# Replacements in a nanobody directed at a YCII-related protein

The target is a YCII-related domain-containing protein from Microbacteriaceae.

Target sequence: MKFMLTIYGNSEAWDALTAADIDERDRVHKAVHDELRASGELLASGELDNDVAKVVRTERGTVSVSDGPFTEAKEMVGGYYLVDCTSLDRAVEIAGRFTEAEYAPIEVRGLV

Starting nanobody, numbered sequentially along the chain: EVQLVESGGGLVQAGGSLRLSCVASGITIGSHYLAWYRQPPGNERDWVATISRRSTKYADSVKGRFTVSRDNAKNTLYLQMNSLEPEDTATYYCWDIMGAIWGQGTLVTVSS

The two are predicted to dock like this:
């Protein structure tokens, strides 16, 4: 089963991180990434560039393009993992390992 | 495959300056969270600095002496090191959190 894990950014929380917090976050990402590669569960991971974003709409055959992102929420998508694992519970377990979950949401969505 | 390649290390006198480069391939560094770490001889890797889309953070031991920057046209992260001290002697590594990738490192030796 495939899941998208979306790691949101929060600039206020980022500014508050200590050197130890940053080091732990980076270690956890490495550990999770290595484990998911070894198990074959990792399909992709990456960051999103919210400064290179467009919103496209079509109305009666007319295309309009505006700057993105689509949502104006405080918390913006910063990074993602695409995983292929046995269950939603497994995907939630993976997401819960990231220290980012302590200060910003991580969303788990199934793909069909 | 994704690679990070550090260069610019060498021997320098205390009080001197060096500029390290980290060239990325297989990814576009864009606005990625990228970091510099260093490993002093016989010690563990220590966080040095992180650049994000909107800000840069530095370890207290390097604040005011080191500056991180990037050149997206060259797909390159830089570490400008000024007022070098013997305690800055280490192998310096570039780190991409979302790719979970380390470079091979470049050695900096600061003599008194």

All structures and effects on binding described here are computed predictions, not measurements.

## Round 1: S55V+W95A+I97Q

For the S55V+W95A+I97Q variant, predicted affinity falls far below that of the starting design, which remains the current lead. Originally, binder S55 and W95 hydrogen-bond to target W14 and D26 respectively, while binder I97 lies against the target helix at R25, D26 and H29. The variant cannot be placed reliably, perhaps because it gives up both bonds and much nonpolar surface.

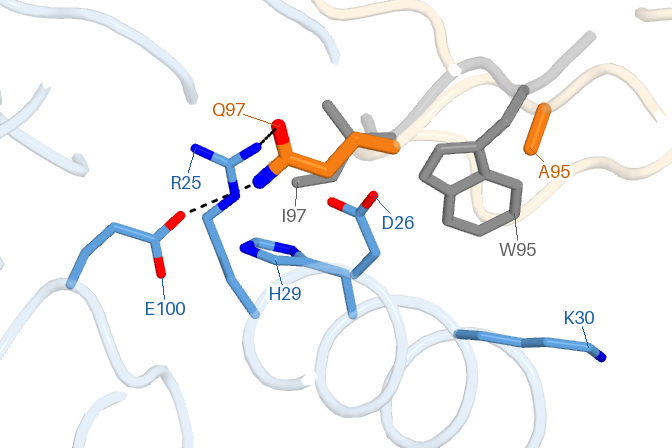
I97Q and W95A near target R25, D26, H29 and K30, with old side chains gray, new ones orange and target residues blue. The close-ups each come from a single predicted structure, whose polar contacts are dashed; the text follows the consensus of the predictions, so the two can differ.

## Round 2: T28D+Y33R+I97Y

Modelling suggests that T28D+Y33R+I97Y severely hinders recognition. In the current lead's CDR1, T28 makes no lasting contact, but Y33 rests against target W14 and E47. No dependable arrangement emerges for the variant; an arginine near target R25 may be unfavorable.

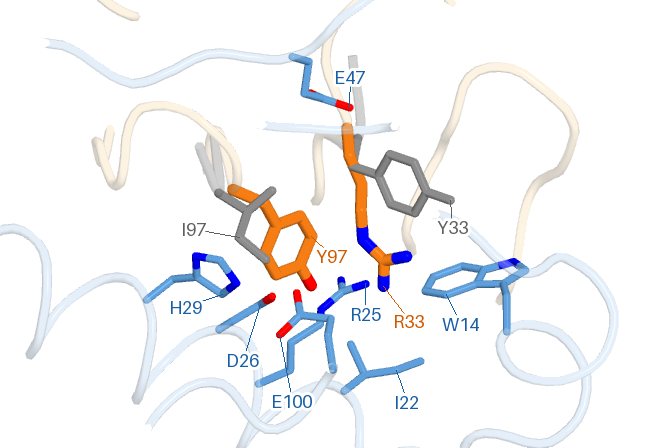
I97Y and Y33R overlaid on the earlier pose, near target W14, R25 and E47.

## Round 3: Y33K+T50V+K57P

The set Y33K+T50V+K57P is predicted to underperform the current lead badly. All three original residues touch target W14, and binder K57 also hydrogen-bonds to the target backbone at D15 and L17. Proline cannot donate such bonds, which may contribute to the variant's uncertain placement.

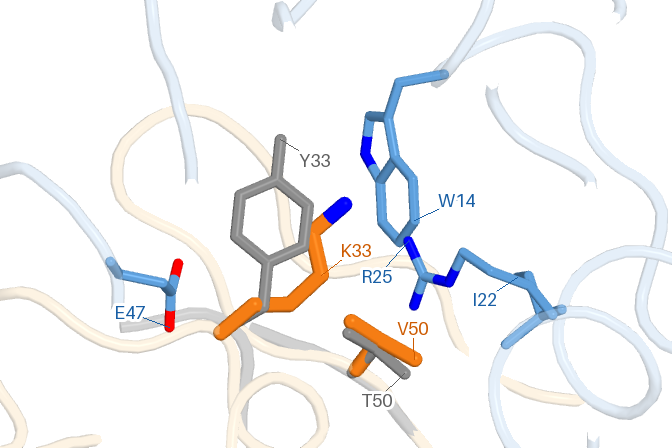
Y33K and T50V overlaid on the earlier pose, near target W14, I22 and E47.

## Round 4: S31D+I97Y

The binder is altered by S31D+I97Y, and its modelled grip stays about the same. In CDR3, Y97 keeps contact with target R25 and H29 and trades packing against D26 for a hydrogen bond to E100. Binder Y33 also gains a hydrogen bond to target R25. However, binder D31 puts negative charge near target D49, which serine only grazes, possibly cancelling these gains. Neither replacement is kept.

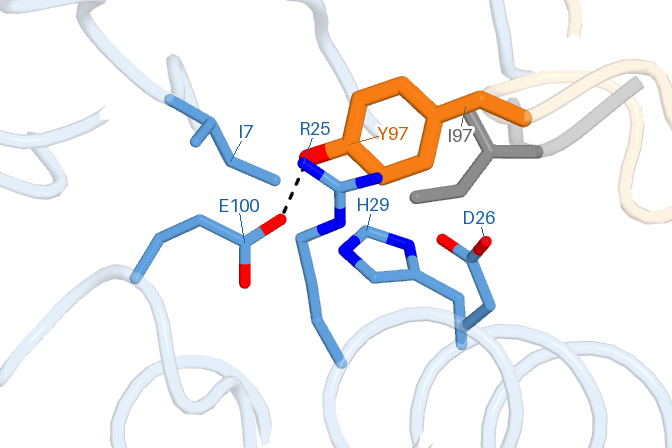
I97Y beside target R25, D26, H29 and E100.

## Round 5: S55R+W95R

Where S55R+W95R is made, computed affinity drops steeply. Binder S55 normally bonds to target W14, and binder W95 spans target D26 and K30. Arginines could crowd the first site and repel that lysine, though the variant has no trustworthy structure to show this.

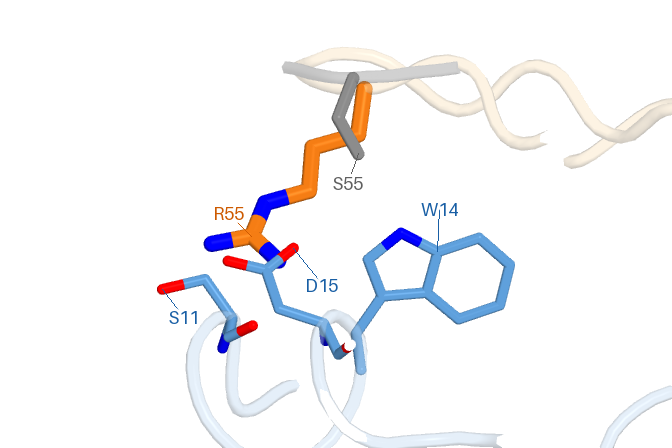
S55R overlaid on the earlier pose, near target S11, W14 and D15.

## Round 6: S31H+T50M+W95D

For S31H+T50M+W95D, predicted affinity falls sharply. Binder S31 is peripheral, whereas T50 touches target W14. The new complex is poorly defined, but aspartate at binder position 95 would put a like charge where tryptophan bonds to target D26.

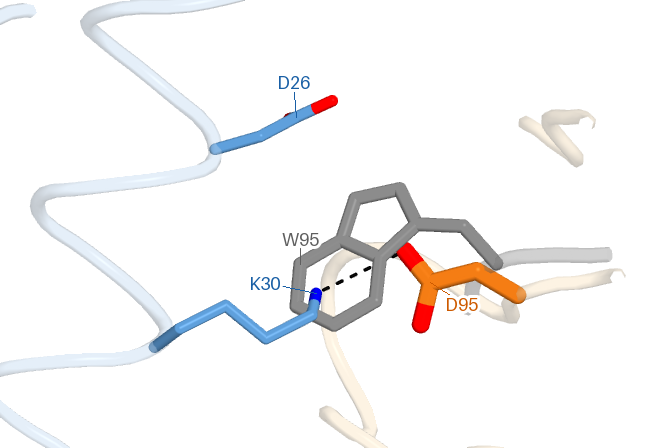
W95D beside target D26 and K30.

## Round 7: H32Y+R53H+K57V

The model suggests that H32Y+R53H+K57V greatly impairs recognition. In the current lead, H32 touches target E47, and R53 of CDR2 forms a salt bridge with target D51. The variant finds no convincing fit, plausibly because it forfeits that bridge along with the lysine's bonds to the target backbone.

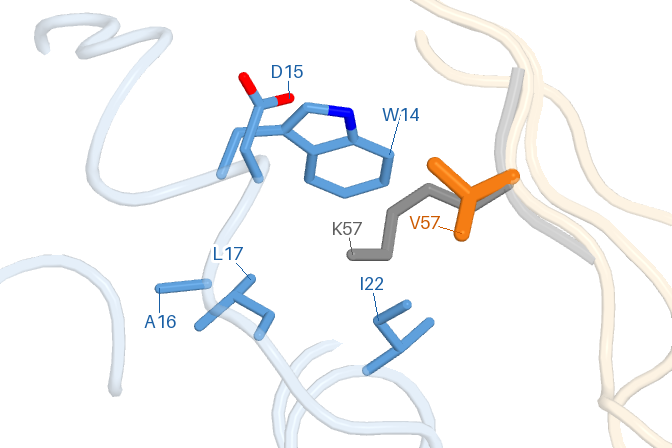
K57V overlaid on the earlier pose, near target W14, D15, L17 and I22.

## Round 8: R53I+I97R+A100P

The set R53I+I97R+A100P is computed to trail the current lead by a wide margin. It removes the charge paired with target D51, introduces arginine near target R25, and stiffens CDR3 where A100 meets target K30 and H33. Any of these could matter, since the resulting geometry is unresolved.

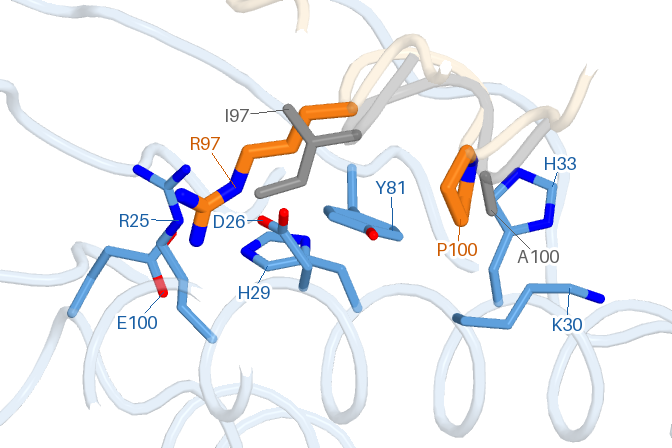
I97R and A100P overlaid on the earlier pose, near target R25, H29, K30 and H33.

## Round 9: Y33L+D96L

With Y33L+D96L, the binder's predicted grip loosens greatly. Binder D96 sits near the like-charged target E47, so removing it might seem helpful, although the ring against target W14 goes too. The variant has no reliable placement, and the contacts do not explain so large a loss.

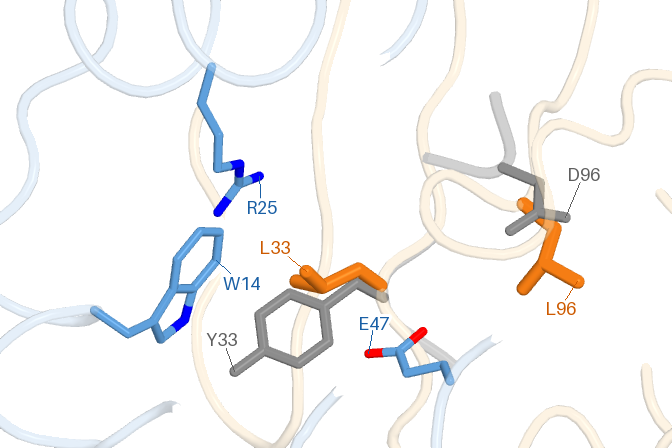
Y33L and D96L beside target W14, R25 and E47.

## Round 10: Y33V+I97Y

Where Y33V+I97Y is made, predicted affinity climbs, and this variant becomes the current lead. Binder V33 gives up target W14 but keeps its packing and backbone hydrogen bond with E47. Binder Y97 again reaches target E100. Nearby, binder S31 settles against target D49, while binder H32 eases away from target E47. Comparison with round 4 hints that valine helps, but the absence of S31D could also explain the difference.

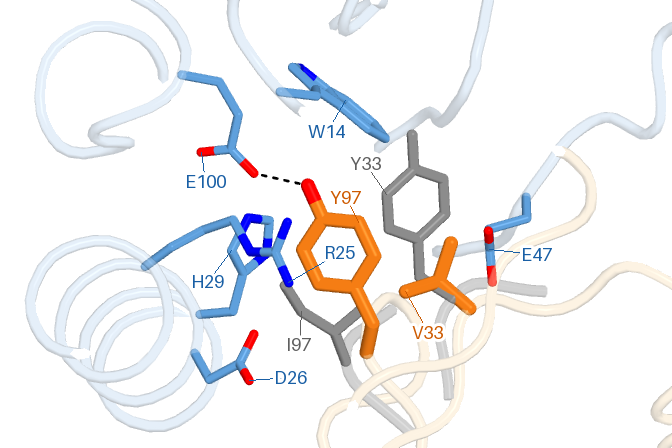
I97Y and Y33V beside target W14, R25, H29, E47 and E100.

## Round 11: H32N+M98Y+G99S

For H32N+M98Y+G99S, expected affinity falls far below the current lead's. Binder M98 nestles among target I7, H29, G46, E47, G79 and Y81. Tyrosine adds target G78 but loses I7, H29 and Y81, suggesting that a rigid ring fits less well than flexible methionine. New backbone hydrogen bonds from binder N32 and S99 to target E47 and H33, respectively, apparently do not compensate.

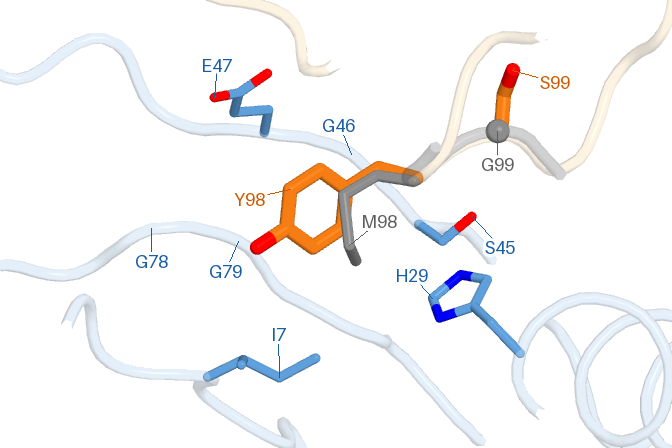
M98Y and G99S beside target I7, H29, S45, E47 and G79.

## Round 12: Y97F+G99S

Modelling suggests that Y97F+G99S hinders recognition. Binder F97 still lies along the target helix but lacks the hydroxyl that bonds to target E100. Binder S99 gains a backbone hydrogen bond to target R37, while binder M98 loses target G79. Either the missing hydroxyl or a shift in CDR3 could be responsible.

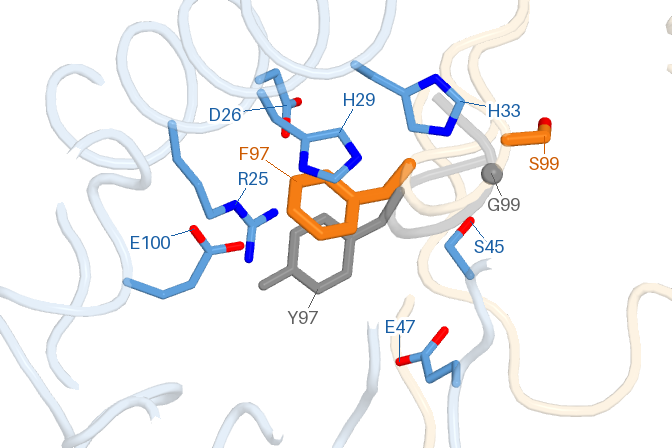
Y97F and G99S beside target R25, H29, H33 and E100.

## Round 13: K57L+W95N+A100E

The set K57L+W95N+A100E is predicted to fare far worse than the current lead. Leucine cannot reproduce lysine's bonds to the target backbone, asparagine offers less cover for target D26 and K30, and glutamate adds bulk and charge by target H33. Together these may explain why no clear binding mode appears.

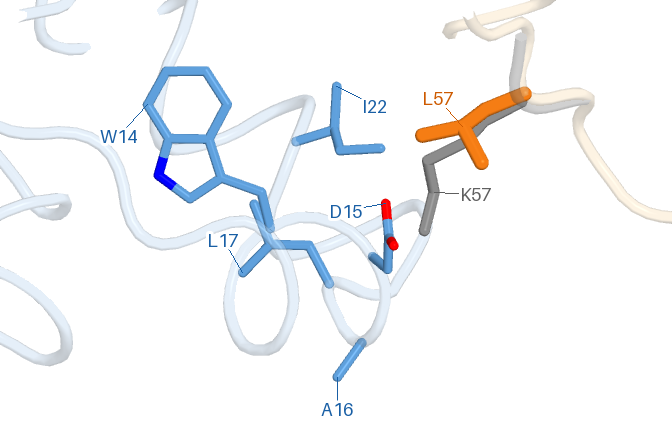
K57L overlaid on the earlier pose, near target D15, L17 and I22.

## Round 14: H32R+M98N+A100T

The binder is altered by H32R+M98N+A100T, and its modelled hold weakens drastically. In the current lead, H32 only brushes target E47, and binder A100 meets target H33. The variant's placement is uncertain, but short, polar asparagine seems a poor substitute for methionine's extensive packing.

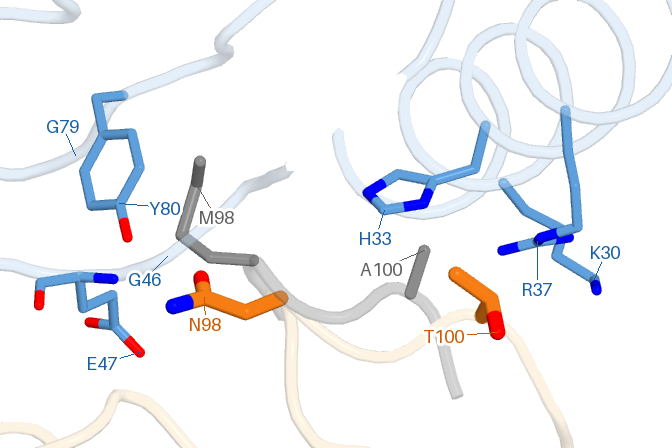
M98N and A100T overlaid on the earlier pose, near target H33, G46, E47 and G79.

## Round 15: T50N+Y97L+A100S

Where T50N+Y97L+A100S is made, computed affinity plunges. Leucine cannot bond to target E100, and the other replacements increase polarity near target I22 and H33. Without a credible model of the complex, the cause stays open.

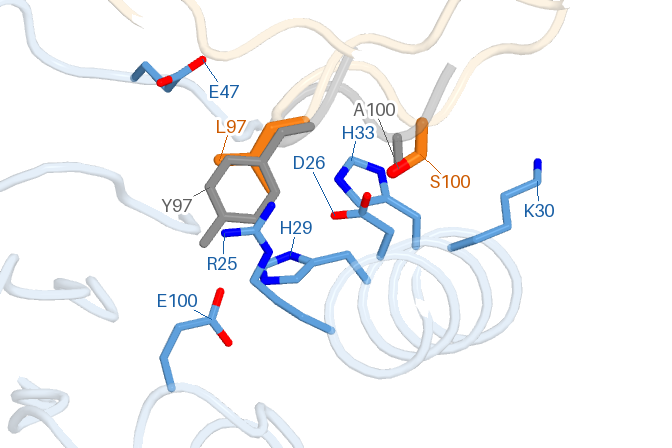
Y97L and A100S overlaid on the earlier pose, near target H29, H33 and E100.

## Round 16: V33L+R53Q+G99L

For V33L+R53Q+G99L, predicted affinity falls markedly. The nanobody docks differently: its position 33 leaves target E47 for A13, L17, E102 and Y103. Binder Q53 bonds to target E102, and binder L99 finds no stable partner. These new contacts seem a poor exchange for the earlier fit.

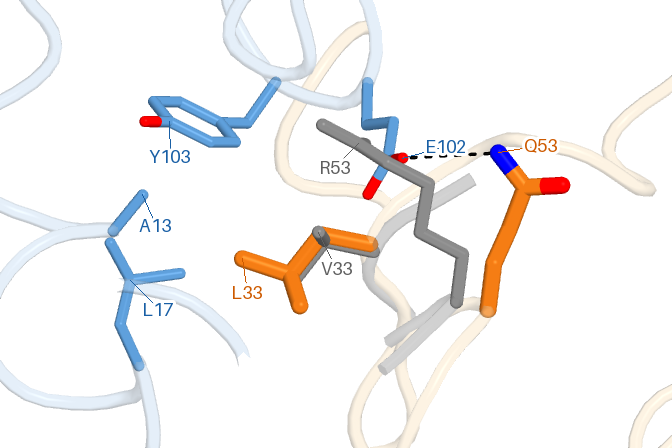
V33L and Q53 from R53Q near target A13, L17, E102 and Y103, with the old binder overlaid on the new pose.

## Round 17: R53S+Y97L+G99H

The model suggests that R53S+Y97L+G99H enhances recognition, and all three replacements are kept. Binder H99 hydrogen-bonds to the backbone of target S45, a strand residue that glycine only skims. Binder L97 loses the bond to target E100 but covers R25, D26 and H29, and binder A100 regains target K30. Binder R53 has already lost its salt bridge in the current lead, so serine probably costs little. The gain cannot be assigned to any one replacement.

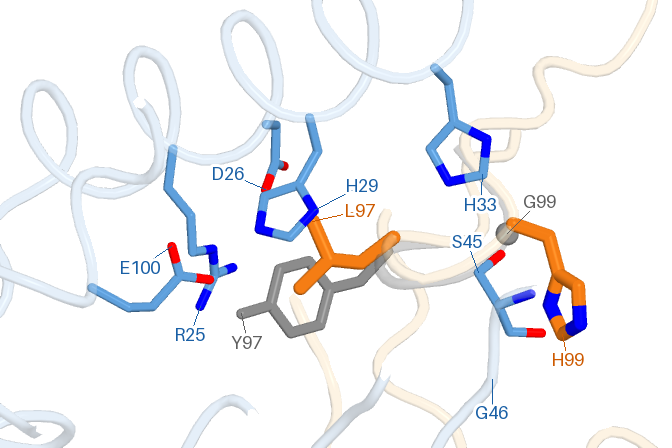
Y97L and G99H beside target R25, D26, H29 and S45.

## What this target wants

The best design carries Y33V+R53S+I97L+G99H relative to the start. It is predicted to bind far better, with moderate confidence in the modelled interface.

Final sequence: EVQLVESGGGLVQAGGSLRLSCVASGITIGSHVLAWYRQPPGNERDWVATISSRSTKYADSVKGRFTVSRDNAKNTLYLQMNSLEPEDTATYYCWDLMHAIWGQGTLVTVSS

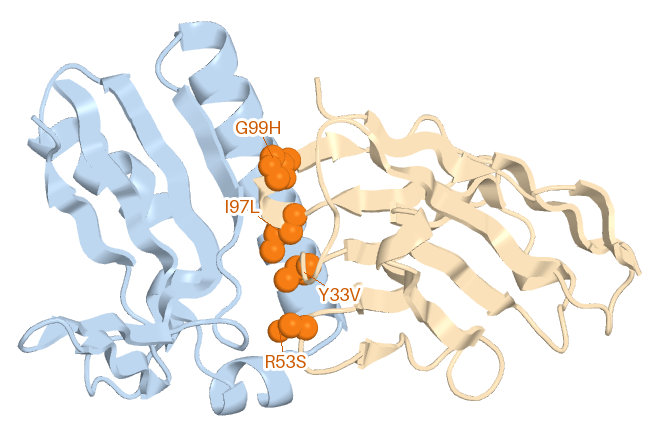
The final complex, with target pale blue, binder pale orange and side chains that differ from the start as orange spheres.

The predictions favor a CDR3 that bridges the target's helix and strands: flexible, nonpolar M98 reaching target G46 and Y81, a hydrophobic residue such as L97 against R25, D26 and H29, a hydrogen-bonding H99 by S45, and small A100 by H33. They also favor keeping the aromatic framework residues Y37 and W95 bonded to target D26. In CDR2, S55 bonds to target W14 and K57 to the target backbone, while CDR1 accommodates compact V33 against target E47.

Replacements of binder T50, S55, K57, W95, M98 or A100, and positive charge or leucine at position 33, appear only in variants predicted to bind much more weakly. The predictions favor avoiding them, although none is tested alone.